Designing a minibinder against bacterial epoxyqueuosine reductase

Target sequence: MRCRTRPLRAPSASAAPSRSVASSSGNIRCPPMDYAALAARIRAWGAGLGFQAVGIADADLSAAEGRLAEWLELGWHGEMDYMARHGTLRARPAELSPGTLRVITCRMDYAPSLQEEWPALADGARAYVARYARGRDYHKVLRSRLQKLCDRIEAETGPFGHRVLCDSAPAMEVELAAKAGIGWRGKHTLLLAREAGSWFFLGEIYTSLPLPADAPASEHCGSCRQCIDICPTQAIQGPYRLDARRCISYLTIEHKSAIPEELRPLIGNRVYGCDDCQLVCPWNGFAQPSLEPDFQVRNRLDRATLVELFGWTESEFDARLRGSPIRRIGHERWLRNLAVGLGNAPRSDAVVAALRARSDHPSPLVREHVAWALERHERMAA

Starting binder: MSPEARREFDELVAKLEAVRTNKQQLFWIQELHRFVRDPAHAGFRERLRDVLEEDFENKELER

This is the structural model for those sequences.
Amino acid sequence: MRCRTRPLRAPSASAAPSRSVASSSGNIRCPPMDYAALAARIRAWGAGLGFQAVGIADADLSAAEGRLAEWLELGWHGEMDYMARHGTLRARPAELSPGTLRVITCRMDYAPSLQEEWPALADGARAYVARYARGRDYHKVLRSRLQKLCDRIEAETGPFGHRVLCDSAPAMEVELAAKAGIGWRGKHTLLLAREAGSWFFLGEIYTSLPLPADAPASEHCGSCRQCIDICPTQAIQGPYRLDARRCISYLTIEHKSAIPEELRPLIGNRVYGCDDCQLVCPWNGFAQPSLEPDFQVRNRLDRATLVELFGWTESEFDARLRGSPIRRIGHERWLRNLAVGLGNAPRSDAVVAALRARSDHPSPLVREHVAWALERHERMAA
Amino acid sequence: MSPEARREFDELVAKLEAVRTNKQQLFWIQELHRFVRDPAHAGFRERLRDVLEEDFENKELER
Repeated sequence: MRCRTRPLRAPSASAAPSRSVASSSGNIRCPPMDYAALAARIRAWGAGLGFQAVGIADADLSAAEGRLAEWLELGWHGEMDYMARHGTLRARPAELSPGTLRVITCRMDYAPSLQEEWPALADGARAYVARYARGRDYHKVLRSRLQKLCDRIEAETGPFGHRVLCDSAPAMEVELAAKAGIGWRGKHTLLLAREAGSWFFLGEIYTSLPLPADAPASEHCGSCRQCIDICPTQAIQGPYRLDARRCISYLTIEHKSAIPEELRPLIGNRVYGCDDCQLVCPWNGFAQPSLEPDFQVRNRLDRATLVELFGWTESEFDARLRGSPIRRIGHERWLRNLAVGLGNAPRSDAVVAALRARSDHPSPLVREHVAWALERHERMAA
Repeated sequence: MSPEARREFDELVAKLEAVRTNKQQLFWIQELHRFVRDPAHAGFRERLRDVLEEDFENKELER
């Protein structure tokens, strides 16, 4: 029960059950709650919990509902059935969580280093793993911090209606964050912040509290087309329009079956996620490194080779990637993705030997991609 | 801002305008980002913002 498309996709979410709305009773009337003062404290508490921005939006997503419906009708969500299954709930927060009046949306920066990625992308023997996936799985970090924020709110207000969302729940996270003034929806469909670029996660609290909403952010992409032009598979069909079926992030994370053959050469060495549209965005000149210990790089995922990662047994994969978002795709799809990378790698004895060692793998999916990779090396040698 | 740093910034912007391949695009944008993150280049982050905001404002005026 989870969503994997980060940060290049339509909004998604999964939610923990929320507490019921409290009411006061009896003959004694409490002073009216000062919701502006509460909103200011919420922002301060969020900063103390490791969020670099907190914004508040109303729950009305009617302006975005048509875009979601068109995207689904075009089938651009691919195998992400959960995007279609929930119908209108993604665009209607009060239907998902009855009593919702406001959305508290939070930004948590994740990149522990702003190191240049060009050398890794240019070295065909290396594996490229998207920045967001190099450390601990963000779902637990965000959900825990958002719940702590709810606990602090509850200590002031008493029980209140709320639902914590991040990632896989049916929420339009980028639209909500833009309405809350945290940033704007870029042409690549991710959120961009004037002060922080794009290397962050979003999370939400749907709430019954009538907090004052922040003003929406203005758009700042201007005439730039860098993300559209760089996209290795042309998944960005035009400004603000993403065909996820072509997106390398979708193909390596959400797609469960064979990767379309015509797309395999375009994937290069990208074995989990894709950062190209974010790397090329000039607004990432304002990004700052994350200080969050949980997002530090693990397992050498910023510099490992394709051969090294392809050599992991299933038990090594499970053990090394415990607590990583990558574990969710499983060893079978890990090997599928790496076989594509190895097929795109410079030919070497080590690459060919690694592929041959897996050519009898029990998975037909793995065998298909290993065979493709070996055939590709034979064509290059001829 | 030193005259040398100003020239280097302007050259990086010019190289990005001349880019013809994805490889060049990724290389030069990362060089620009490295340049503006260097503490010795105080103020060039705001200059980058001014360049980006000017493009947005010019698009608004074309209407």

The 63-residue binder meets the reductase mainly through two helices. Helix 2 lies against target Glu116, Trp118, Gln226, Ile230 and Pro282, while helix 3 faces Arg194, His220, Ser223, Trp283 and Phe286. Every residue numbered above 63 belongs to the target. All structures and outcomes here are computed predictions, untested by experiment.

1. Problem: What does enlarging an aromatic ring on helix 3 with F56W do? Solution: Predicted affinity holds about level, so the starting design remains the parent, the best design so far. Tryptophan keeps phenylalanine's contacts with target Glu219 and His220, reaches Ser218 and hydrogen-bonds to the Glu219 backbone, all without evident benefit.

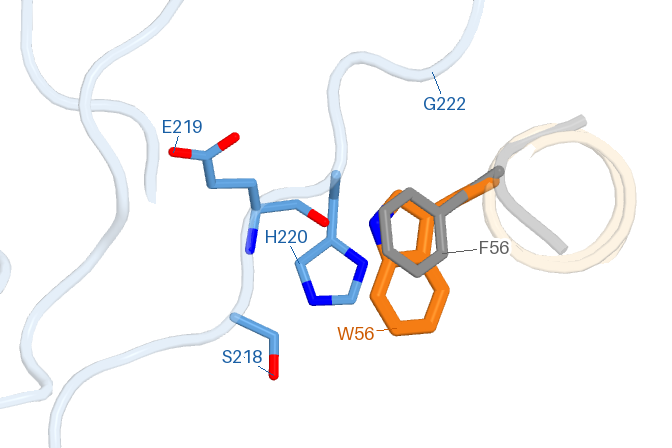
F56W beside target Ser218, Glu219 and His220, with the old side chain gray, the new one orange and target residues blue. Here and below, any dashes link polar atoms that lie close in one sampled model; some don't hold up in repeat predictions, and the text doesn't count them.

2. Problem: How does R37Q/L48P fare? Solution: It ranks far lower. In the parent, Arg37 hydrogen-bonds to the target's Leu114 backbone and Leu48 rests against Phe286; the variant cannot be placed reliably. Proline may disrupt helix 3, though its effect is not separable from that of losing arginine.

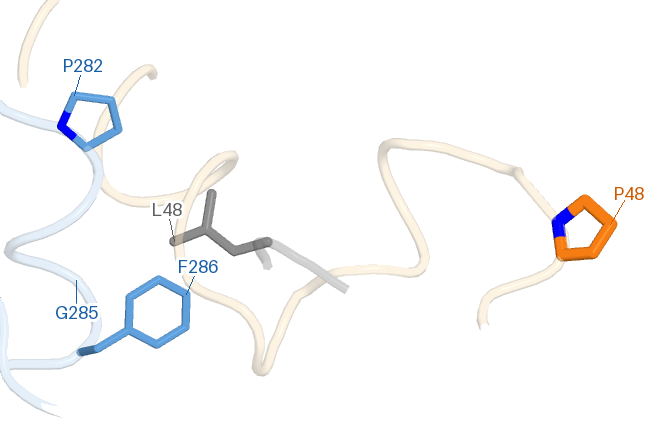
L48P overlaid on the parent's pose, near target Pro282, Gly285 and Phe286.

3. Problem: What about L48M alone? Solution: It brings a predicted gain and becomes the parent. Methionine keeps leucine's contact with target Phe286 and adds Pro282. Its longer, flexible chain probably fits this nonpolar patch better, even though binder Arg45 loses two hydrogen bonds and Leu26 leaves target Trp118.

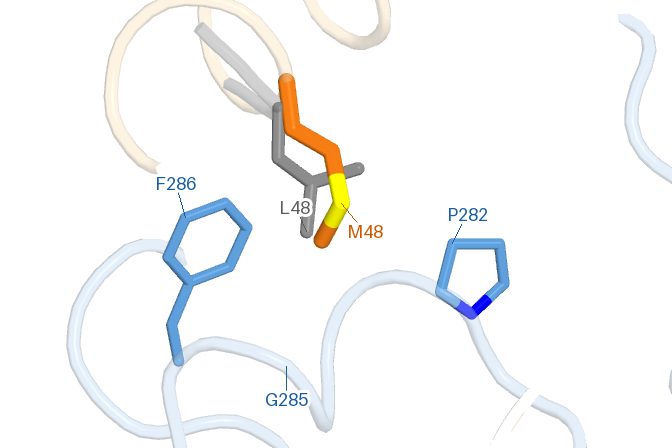
L48M with target Pro282, Gly285 and Phe286.

4. Problem: Where does Q30I/V36S/F56Y rank? Solution: Lower than the parent. Ile30 still touches target Trp118 but cannot make glutamine's hydrogen bonds to the Glu117 and Trp118 backbone. Ser36 only grazes Gly285, where valine packs, and Tyr56 keeps Glu219 and His220 but loses Gly222. Any of these changes could contribute.

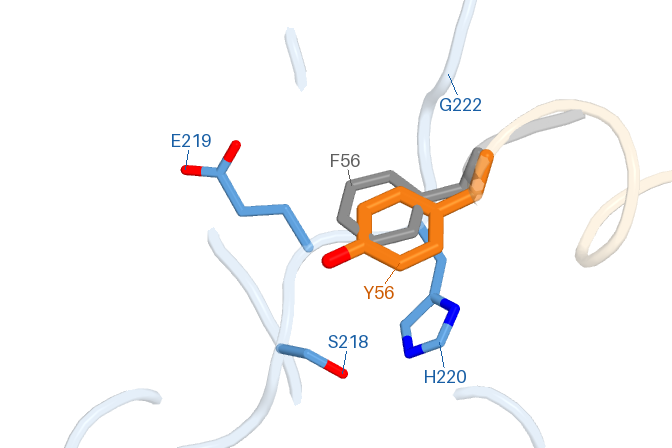
F56Y near target Glu219, His220 and Gly222.

5. Problem: What follows from R34H/F56R? Solution: Predicted affinity falls sharply. His34 scarcely reaches target Glu116, with which Arg34 forms a salt bridge. Arg56 trades the ring's packing on Glu219, His220 and Gly222 for a hydrogen bond from its backbone to Ser223. Both the lost charge pair and the lost packing plausibly matter.

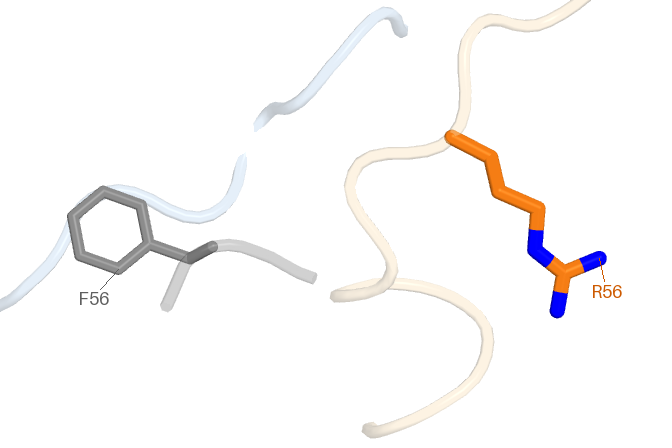
F56R, with the parent overlaid on the variant's pose.

6. Problem: How does the interface respond to Q30K/L52Y/F56H? Solution: With a large predicted loss. Lys30 gives up glutamine's hydrogen bonds to the target backbone, Tyr52 retains Pro282 and Trp283, and His56 moves to Cys221 and Cys224. The binder shifts, shedding helix 2 contacts with Ile230 and Val280, so no single edit can be blamed.

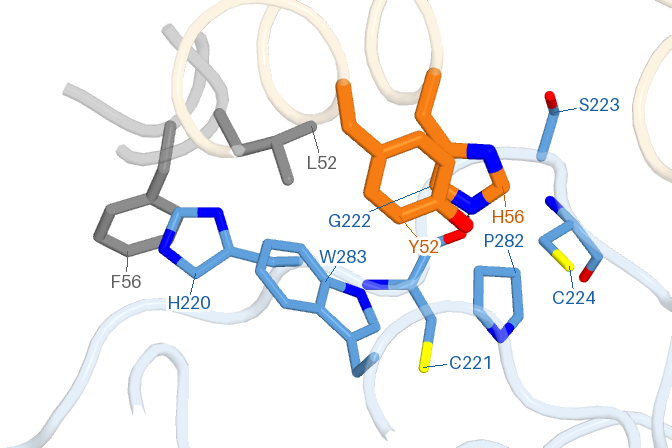
F56H and L52Y by target Cys221, Cys224, Pro282 and Trp283, with the parent overlaid on the variant's pose.

7. Problem: What does R37P/R49K/L52M do? Solution: It is predicted to diminish binding greatly. Pro37 loses arginine's contact with target Leu114 and may distort helix 2. Lys49 stays near the like-charged Arg194 but no longer hydrogen-bonds to its backbone. Met52 adds Phe286 to its packing partners, and the binder settles differently.

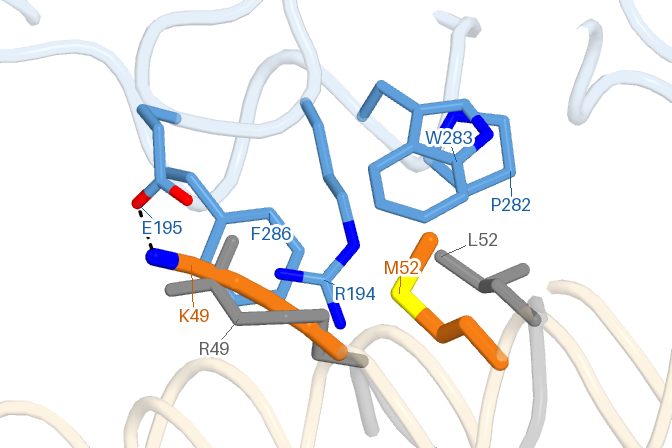
R49K and L52M among target Arg194, Pro282, Trp283 and Phe286.

8. Problem: Which way does N22F/E53Q move the design? Solution: Predicted affinity rises sharply, making this the parent. Phe22 lies against target Ile230, as asparagine does, but offers more nonpolar surface. Gln53 exchanges a salt bridge with Arg194 for hydrogen bonds to both Arg194 and His220, which may suit an amide, able to donate and accept. Binder Leu16 and Glu17 also join the interface. Neither edit is tested alone.

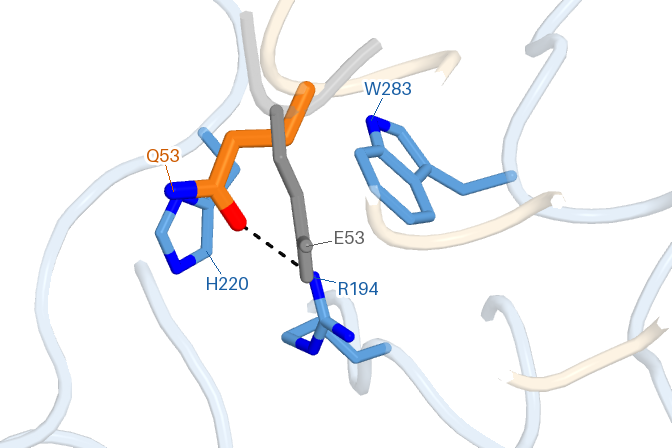
E53Q with target Arg194, His220 and Trp283.

9. Problem: What comes of F22Q/F56L/E60P? Solution: It ranks higher and is carried forward. Gln22 leaves target Ile230, and its backbone hydrogen-bonds to Gln226. Leu56 keeps the parent's backbone bonds to Ser223 and contact with Cys224, touching Trp283 instead of Cys221 and Pro282. Pro60 largely loses glutamate's contacts with Gly222 and Ser223, while binder Glu57 and Lys59 gain hydrogen bonds. Aromatic rings at 22 and 56 therefore seem dispensable.

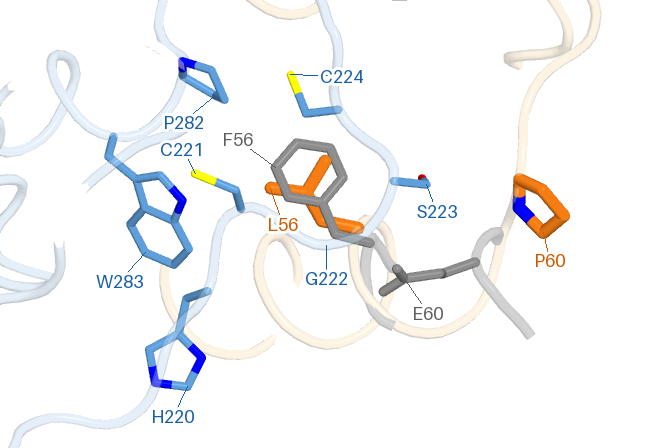
F56L and E60P near target Gly222, Ser223, Cys224 and Trp283.

10. Problem: How does E57H compare with the parent? Solution: It gives a predicted loss. Histidine keeps glutamate's hydrogen bond to target His220 and adds one to the Glu219 backbone, so local contacts do not explain the result. The cost may lie on helix 2, where Gln25 loses target Gln226 and Leu32 loses Pro282.

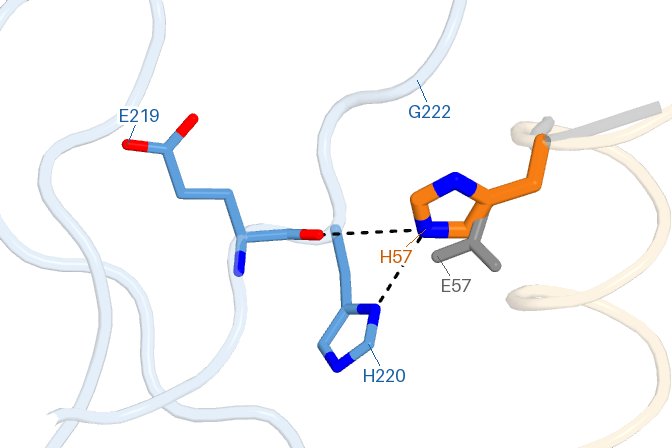
E57H beside target Glu219, His220 and Gly222.

11. Problem: What happens with L26V/R45F? Solution: Predicted affinity falls steeply. The parent's Leu26 touches target Val280, and Arg45 hydrogen-bonds to the Phe286 backbone. Valine is shorter and a phenyl ring cannot donate that bond, but these explanations are tentative because the variant's placement is uncertain.

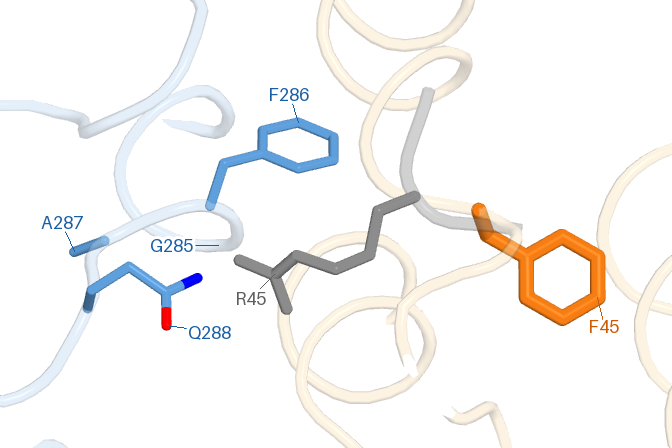
R45F overlaid on the parent's pose, near target Gly285, Phe286 and Ala287.

12. Problem: And R34N/Q53M? Solution: The pair ranks far lower. Asn34 loses the salt bridge to target Glu116. Met53 preserves packing against His220 and Trp283 but drops the hydrogen bonds to Arg194 and His220. Polar partners probably matter at one or both positions.

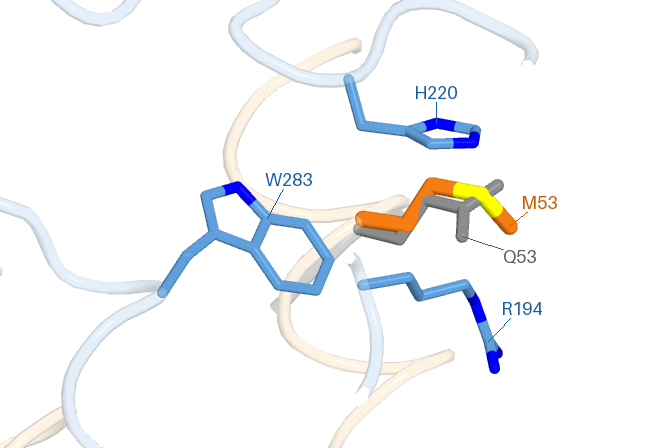
Q53M with target Arg194, His220 and Trp283.

13. Problem: What is the effect of Q22D? Solution: It is predicted to diminish binding. Asp22 keeps the backbone hydrogen bond to target Gln226 but brings a negative charge close to Asp229, suggesting repulsion. Binder Lys59 also loses its bond to Ser223.

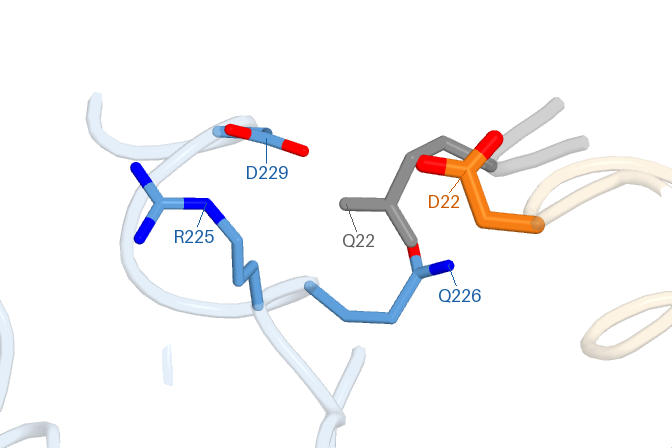
Q22D near target Arg225, Gln226 and Asp229.

The best design comes from trial 9. It carries N22Q/L48M/E53Q/F56L/E60P relative to the start, ranks far higher, and has a confidently predicted interface.

Final binder: MSPEARREFDELVAKLEAVRTQKQQLFWIQELHRFVRDPAHAGFRERMRDVLQEDLENKPLER

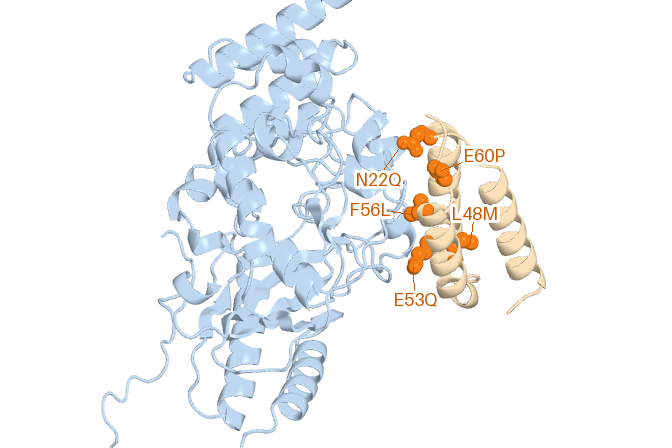
The final complex, with the target pale blue, the binder pale orange and side chains that differ from the start as orange spheres.

What does this target want from a binder? The predictions favor nonpolar side chains over its Pro282, Trp283 and Phe286 patch: methionine at binder position 48, the only gain isolated by a single edit, alongside leucines at 52 and 56. Extra bulk at 56 shows no advantage.

Around that patch they favor polar partners: Gln53 for target Arg194 and His220, Glu57 for His220, Arg34 for Glu116, and Arg45 and Arg49 for the target backbone. Except for Glu57, this evidence comes from combined edits. The predictions argue against an acid at 22 and, less directly, against proline within the contacting helices, although the loop accepts it at 60.